Mutating a minibinder against an isochorismatase family protein

The target was an isochorismatase family protein from Bacteroidota.

Target sequence: MHKSVAPTGPEKVITKNNPNSFRETELMDYLKENNISNLVITGMMTDVCVAATTRAAMDLGFENTIISDAVTTRNRELHGKSLPANRVTETYLAGLNVLGGLYSKVESTEDFLK

Starting minibinder: DDVVVIAAAGNGLVLIPDDVDDDDGRRRLRVRIINDNGKLVVLTVPPNVAVIFDAPNVDDDRRRRVVASPDDERKFVVVVAKAKQ

The predicted pose of the binder on its target:
């Protein structure tokens, strides 16, 4: 990894080959090494990497909160139907929040910071 | 000023996280993200919480995959941050 992509602060940058950030990466080892059990999840794409990582994290024993205004995706198309990105995000976040938030809580930045 | 731009796939910007004290003097991690609307999102979390910024290195429209790297395959990235100590 070149220096330009290796931050020097409290952040760690992990290259991955799969939407699931845990699959075949050092992420789990890093989180365990640092005694982390709670994750705040942001990023993109809501329906791809965010969803995959969130579900894997719950399966691995982490408690998750997705920040709803810090995730995004793109317009999707399936069987000729166009699905706007905002509807894709709303739908996936609702699905990730079912079962009493088993996979994740979902909170806006505003509500999270209260 | 210690801002480092970490761009994954060009659709998000994570400004360098830093340790800060909240109004009660408790150590927090501050993470600043420019979201899809170009708005600054600022999160603070206690030291036992990690913030995940998940992002692909490539355009999500994989039908025209352009993965360019002279030394390795351009891949997805995840930025994970936590407060020090």
């Amino acid at each position: 990894m070149h220096k330009s992509v290796a931050p020097t602060g409290p952040e760690k940058v992990i290259t991955k080959n799969n939407p699931n950030s845990f699959r075949e990466t050092e992420l789990m080892d890093y989180l365990k090494e640092n005694n982390i059990s709670n994750l705040v999840i942001t990023g993109m794409m809501t329906d791809v990497c965010v969803a995959a990582t969130t579900r894997a994290a719950m399966d691995l024993g982490f408690e998750n909160t997705i920040i709803s205004d810090a995730v995004t995706t793109r317009n999707r198309e399936l069987h000729g139907k166009s699905l706007p990105a905002n509807r894709v995000t709303e739908t996936y976040l609702a699905g990730l929040n079912v079962l009493g938030g088993l996979y994740s809580k979902v909170e806006s930045t505003e509500d999270f910071l209260k | 000023d210690d801002v480092v731009v970490i761009a994954a796939a060009g659709n998000g910007l994570v400004l360098i996280p830093d340790d800060v004290d909240d109004d009660d003097g408790r150590r927090r991690l501050r993470v600043r993200i420019i979201n899809d609307n170009g708005k600054l999102v600022v999160l603070t979390v206690p030291p036992n919480v990690a913030v995940i910024f998940d992002a692909p290195n490539v355009d999500d429209d994989r039908r025209r995959r352009v993965v360019a790297s002279p030394d390795d395959e351009r891949k997805f990235v995840v930025v994970v941050a936590k407060a020090k100590q």

All structures and binding effects here are model predictions, so experiments might show something different.

The first trial, I52W, was strongly disfavored by the calculation. In the binder's fifth strand, I52 had rested against target L39 and I41 while its backbone hydrogen-bonded to V40 and T42. With tryptophan, no reliable binding arrangement emerged, suggesting that the bulky ring did not fit beside the paired strands. The starting sequence remained the working design.

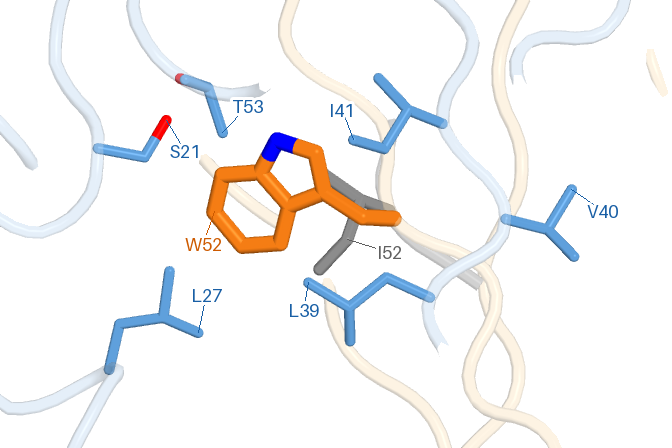
I52W near target L39, V40 and I41, with the old side chain in gray, the new one in orange and target residues in blue. Dashes in these pictures mark polar contacts in a single prediction; only those that persist from model to model count as bonds in the text.

Trial 2 made the loop mutation K75R, and the calculation was indifferent. Lysine had leaned on target T15, whereas arginine, with the same positive charge, only grazed it. That contact seemed to matter little, and K75 stayed.

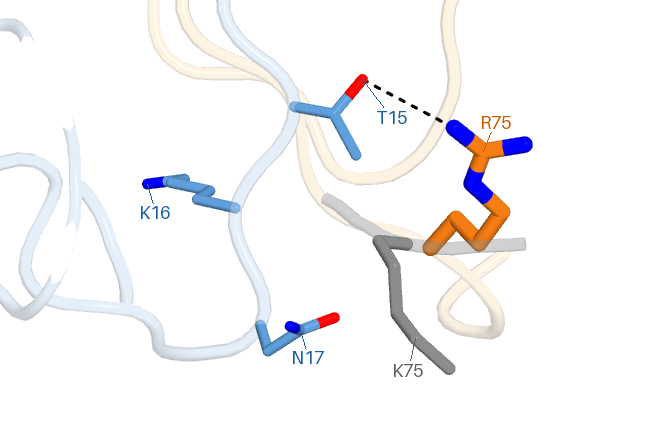
K75R beside target T15, K16 and N17.

In trial 3, the calculation strongly favored P17V, which entered the working design. Proline in the first strand had touched target P10 and E11, and valine kept only P10. Elsewhere, binder V77 gained target V13 and binder K75 lost target T15. These contacts hardly explain so large a gain; possibly valine, which suits strands better than proline does, steadied the binder.

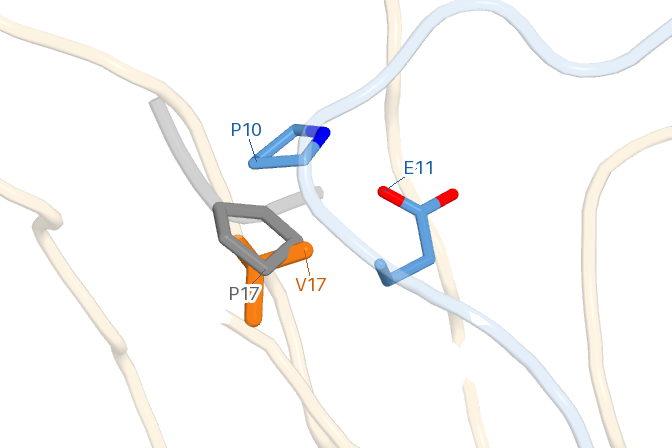
P17V with target P10 and E11.

R74L, in trial 4, was neither favored nor disfavored and was not kept. The binder's loop arginine had brushed target N17, and leucine only skimmed K16, N17 and N18. Binder V77 lost its contact with target V13 at no apparent cost.

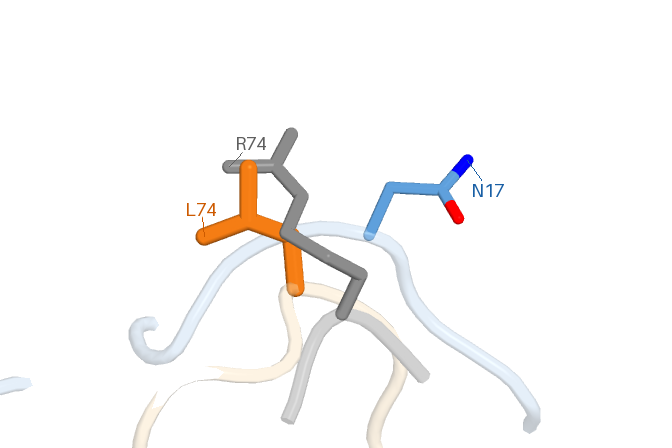
Binder mutation R74L near target N17.

Trial 5 put V79K in the seventh strand, and the calculation disfavored it. Valine had lightly touched target E11, K12 and V13, while lysine lay against E11 and V13 and formed a salt bridge with E11. However, binder V77 and V80 lost contact with target V13 and K12, respectively. The new charge pair may not have made up for a poorer fit along the strand.

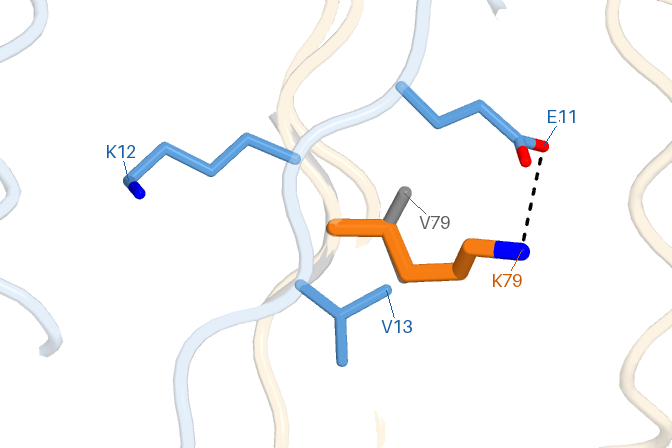
V79K alongside target E11, K12 and V13.

Trial 6 combined L43R, A50G, F76Y and V80I, a set strongly disfavored by the calculation. Binder L43 had met target I67 and F112, A50 had met target I36, F76 had covered the target's K16 to P19 loop, and V80 had reached target K12, L27 and Y30. The variant could not be placed with confidence. Burying arginine among hydrophobic residues was one plausible problem, though no mutation was isolated.

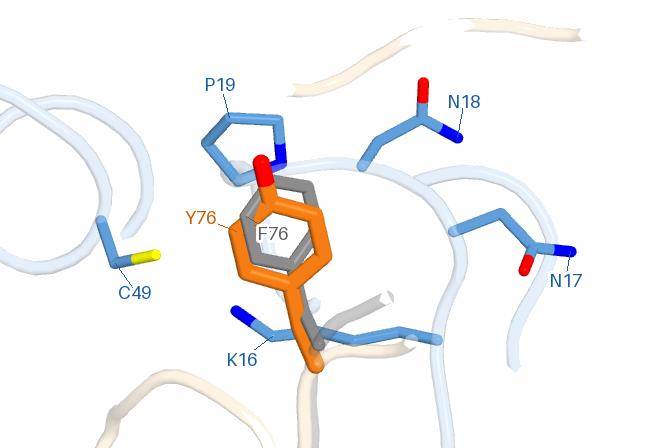
F76Y with target K16, N17, N18, P19 and C49.

V17I, A50H, F76L and K82H followed in trial 7, and the calculation strongly disfavored them. No dependable complex remained. Binder V17 and K82 had both engaged target P10, and F76 the loop around target K16. Binder A50 had sat against target I36 while pairing with the N38 and V40 backbone, so histidine may have been crowded there, but any of the four could have contributed.

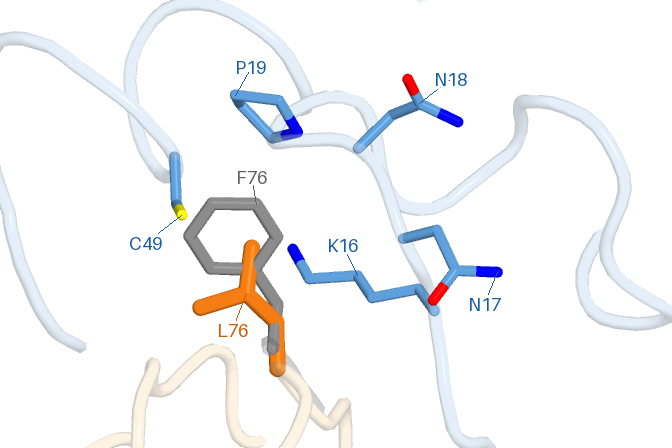
F76L beside the target's K16 to P19 loop and C49.

Trial 8 brought together D36N, V42I, F53Y and A68V. Although chemically modest, they were heavily disfavored, leaving no trustworthy model of the complex. Binder D36 had hydrogen-bonded to target T72, and F53 had lain on target T42 and G43, while binder V42 and A68 had made only glancing contacts. Those contacts did not single out a cause.

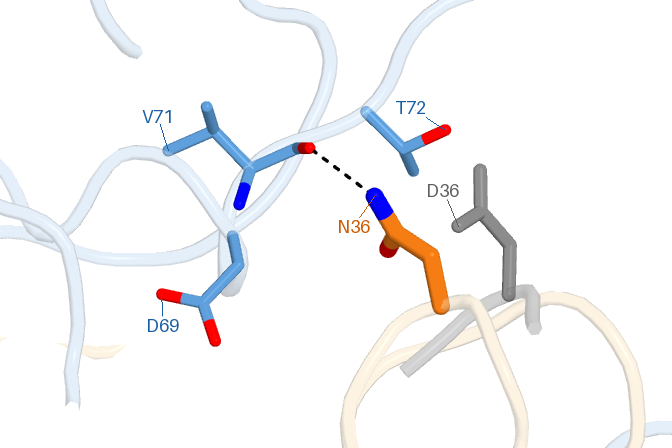
D36N near target D69, V71 and T72.

For trial 9, the mutation was V51W in the fifth strand, which the calculation disfavored. Valine had scarcely reached target V40 and T42, and tryptophan added a hydrogen bond to T42. Other contacts appeared too, but binder L43 and V45 both lost target F112, and binder I52 lost target L39. That hydrophobic packing was probably worth more than what replaced it.

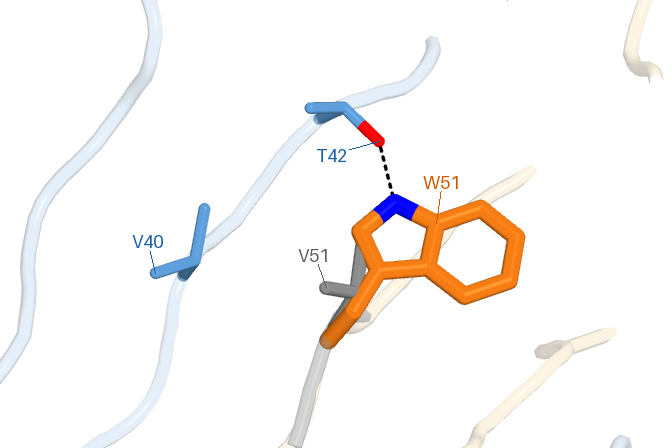
V51W with target V40 and T42.

Trial 10 tested V4F, I33L, E73Q and V77Y, and the combination was disfavored. In the binder's helix, position 4 moved from target E11 to M1. Position 33 traded target T42 for A70, position 73 lost a faint contact with target R74, and position 77 left target V13 and I14 for T15. Binder V41 also lost target D69. The mutations mostly relocated contacts, apparently to less useful places.

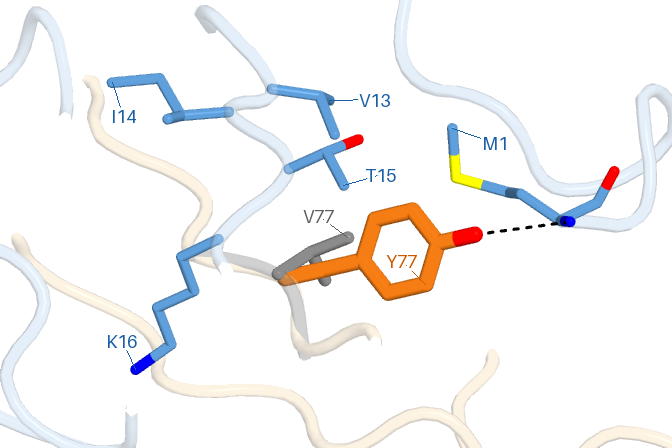
V77Y near target V13, I14 and T15.

L29F, the third-strand mutation of trial 11, was strongly disfavored by the calculation. Leucine had rested on target P10, whereas phenylalanine found no lasting partner. Despite gains elsewhere, binder D19, V78 and V80 lost their packing against target P10, K16 and K12, respectively. The larger ring may have disturbed how this whole stretch of target lay against the binder.

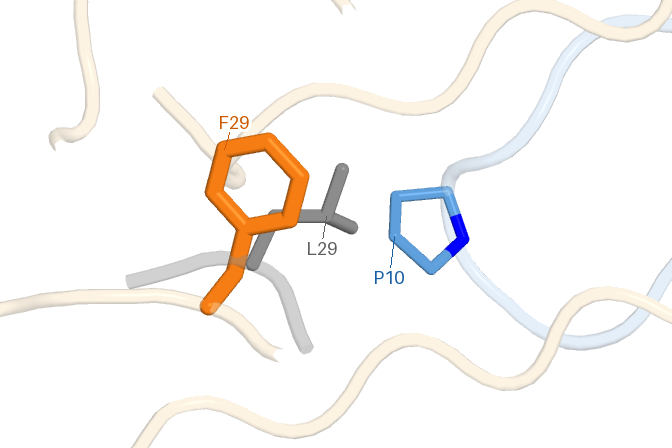
L29F beside target P10.

Trial 12 paired I33V with A81E, and the calculation strongly disfavored the result. Binder I33 had touched target T42, and A81 had touched target E11. No convincing placement was found for the variant. Glutamate next to E11 could have caused charge repulsion, but shortening I33 could also have mattered.

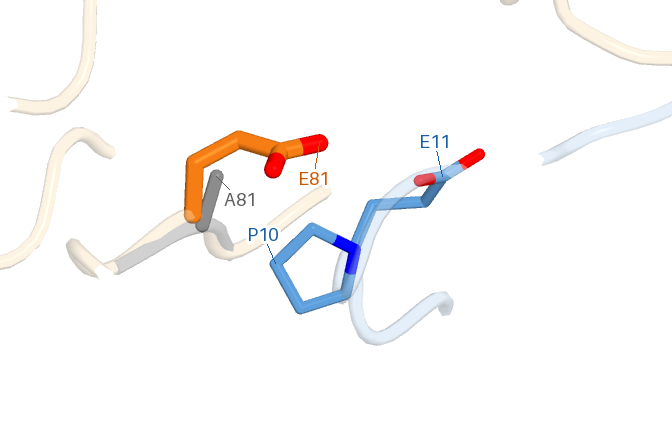
A81E with target P10 and E11.

I33V returned with V42G in trial 13. This pair was also strongly disfavored, again without a reliable complex. Binder V42 had only brushed target T109 and L113, so glycine may have acted by loosening the fourth strand. The recurrence of I33V cast suspicion on trimming the side chain against target T42, although it was never tried alone.

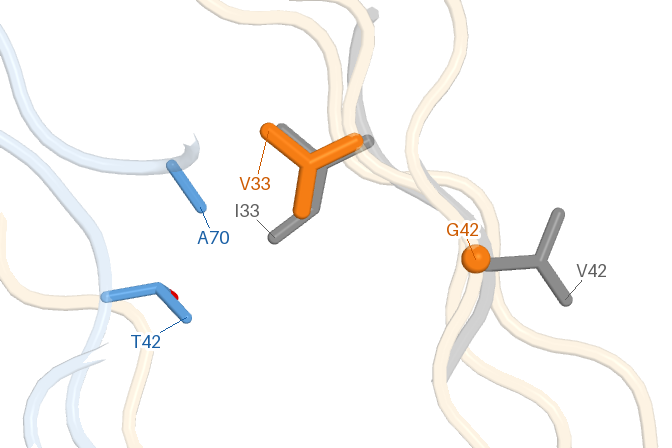
I33V and V42G, shown with target T42 and A70.

Trial 14 introduced V66F in the sixth strand and was disfavored by the calculation. Phenylalanine kept valine's contact with target V13 and added E11. Binder L13 gained target M44 and binder R64 gained target G9 and E11, while binder V77 lost target V13. The contacts gave no clear explanation, though a nonpolar ring may have been a poor neighbor for charged E11.

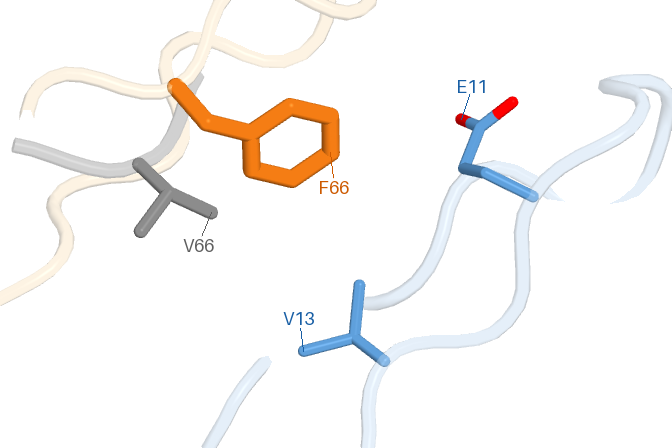
V66F near target E11 and V13, with the old binder laid onto the new pose.

In trial 15, V41K, A50I, I52Y and F53L were together strongly disfavored, and the binder's position became uncertain. Binder V41 had contacted target D69 and T109. The other three sat in the fifth strand, running along target I36 to G43. Enlarging both A50 and I52 may have crowded that pairing, consistent with I52W, but the individual effects could not be separated.

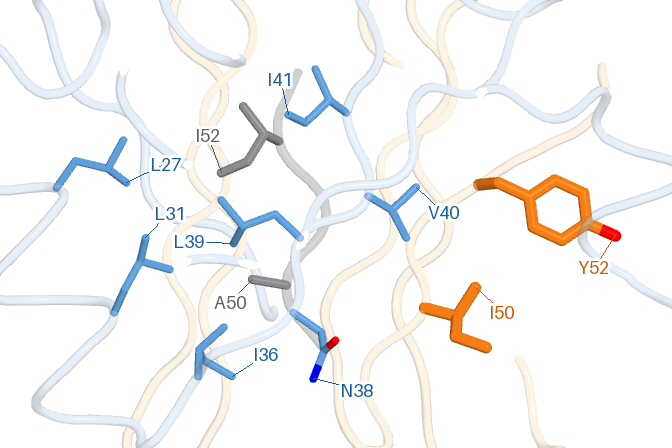
I52Y and A50I near target I36, L39 and I41, with the variant laid onto the earlier design's pose.

Trial 16 comprised R32K, V49F, F53V and A55G. The calculation disfavored it by a wide margin and gave no credible arrangement. Binder R32 and A55 had made little or no contact, while V49 had met target N38, and F53 had met target T42 and G43. Three mutations fell in the fifth strand and may jointly have spoiled its fit.

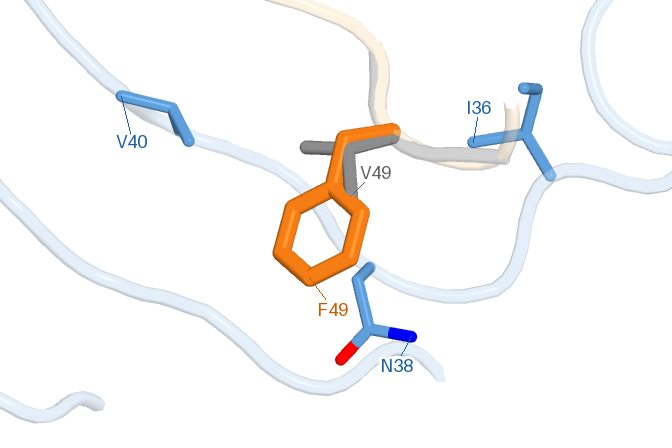
V49F with target I36, N38 and V40.

D36A, V66Y, E73D and K82V made up trial 17. The calculation favored them, and all four joined the working design. Binder A36 still touched target T72 without aspartate's hydrogen bond, and D73 had no steady partner. Binder V82 preserved lysine's backbone bond to target P10 and its contacts with N34 and I36, and added Y30.

Binder Y66 lay against target E11 and V13, as phenylalanine had, but also hydrogen-bonded to E11. Its hydroxyl may have made a ring acceptable beside that carboxylate, although the gain belonged to the group as a whole.

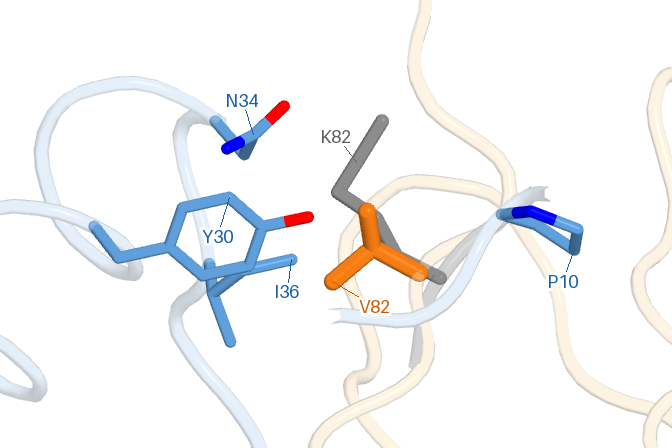
K82V among target P10, Y30, N34 and I36.

Trial 18 added V49I and F76P, which were favored by the calculation and carried forward. Isoleucine kept valine's contacts with target N38 and V40. Proline retained the backbone bond and packing with target K16 but gave up N17, N18, P19 and C49, while binder V77 regained target V13. Proline may have stiffened the loop usefully, or isoleucine may have filled its site better; the contacts did not settle it.

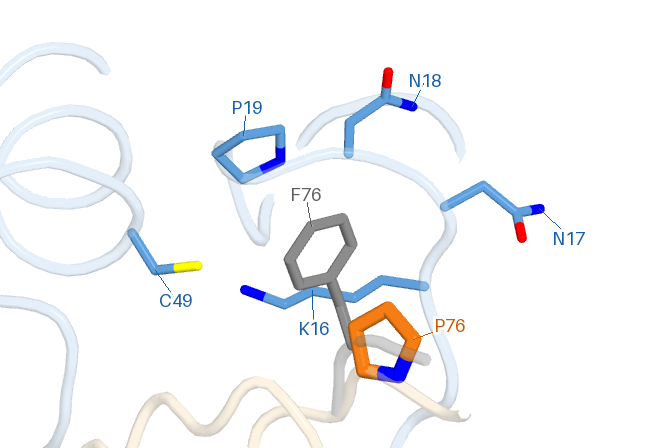
F76P with the target's K16 to P19 loop and C49.

Trial 19 revisited V79K alongside A81I, and the calculation strongly disfavored the pair. Binder V79 and A81 had both rested against target E11. This time lysine touched only target V13, with no salt bridge, and isoleucine merely grazed E11. Binder V17 and V20 also lost target P10, and F53 lost target T42. The larger side chains may have shifted the target segment out of place.

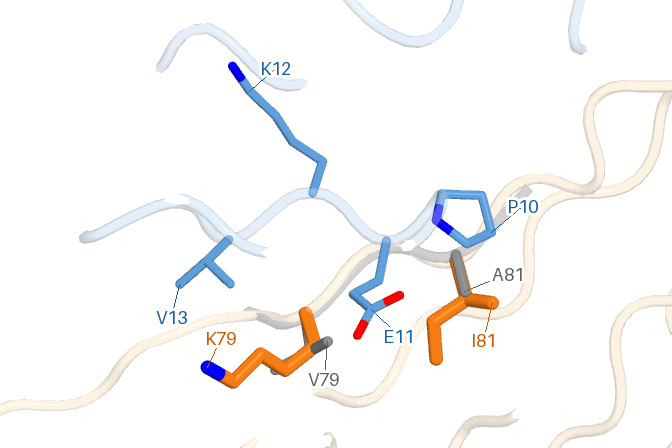
V79K and A81I alongside target P10, E11, K12 and V13.

The best design overall was the working design from trial 18, carrying P17V, D36A, V49I, V66Y, E73D, F76P and K82V. The calculation strongly favored it over the start and predicted its interface with confidence.

Final sequence: DDVVVIAAAGNGLVLIVDDVDDDDGRRRLRVRIINANGKLVVLTVPPNIAVIFDAPNVDDDRRRRYVASPDDDRKPVVVVAVAKQ

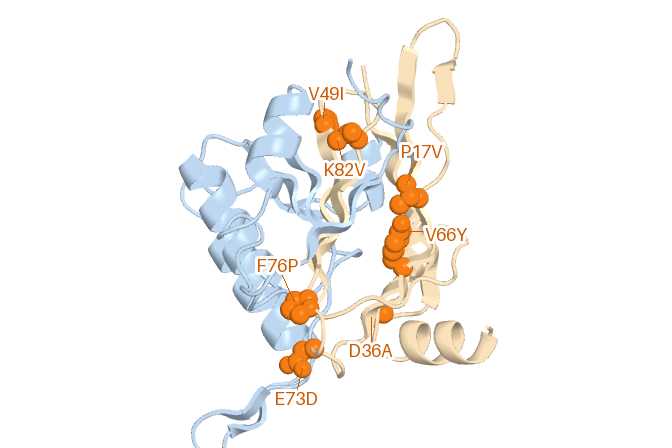
The final complex, with the target in pale blue, the binder in pale orange and side chains that differ from the start as orange spheres.

Against this target, the predictions favored a binder that paired backbones along two stretches. Binder A50, I52 and D54 ran along target N38 to M44, with a small side chain at 50, a branched aliphatic one at 52, and an aspartate at 54 bonding to target K16, S21 and T53. Binder P76, V78, V80 and V82 followed target K16 back to P10 with compact nonpolar side chains. Around these, binder L43 and V45 covered target F112, I33 and F53 met target T42, and V17 and L29 held target P10.

Valine at binder position 17 was the only gain isolated by a single mutation. Tyrosine at 66, valine at 82, isoleucine at 49 and proline at 76 were favored within combinations. The predictions argued against tryptophan at 51 or 52, phenylalanine at 29 or 66, and lysine at 79, and less directly against changing I33, A50, F53 or A81. They favored preserving the strand pairing and its hydrophobic packing over adding a hydrogen bond or salt bridge at the expense of neighboring contacts.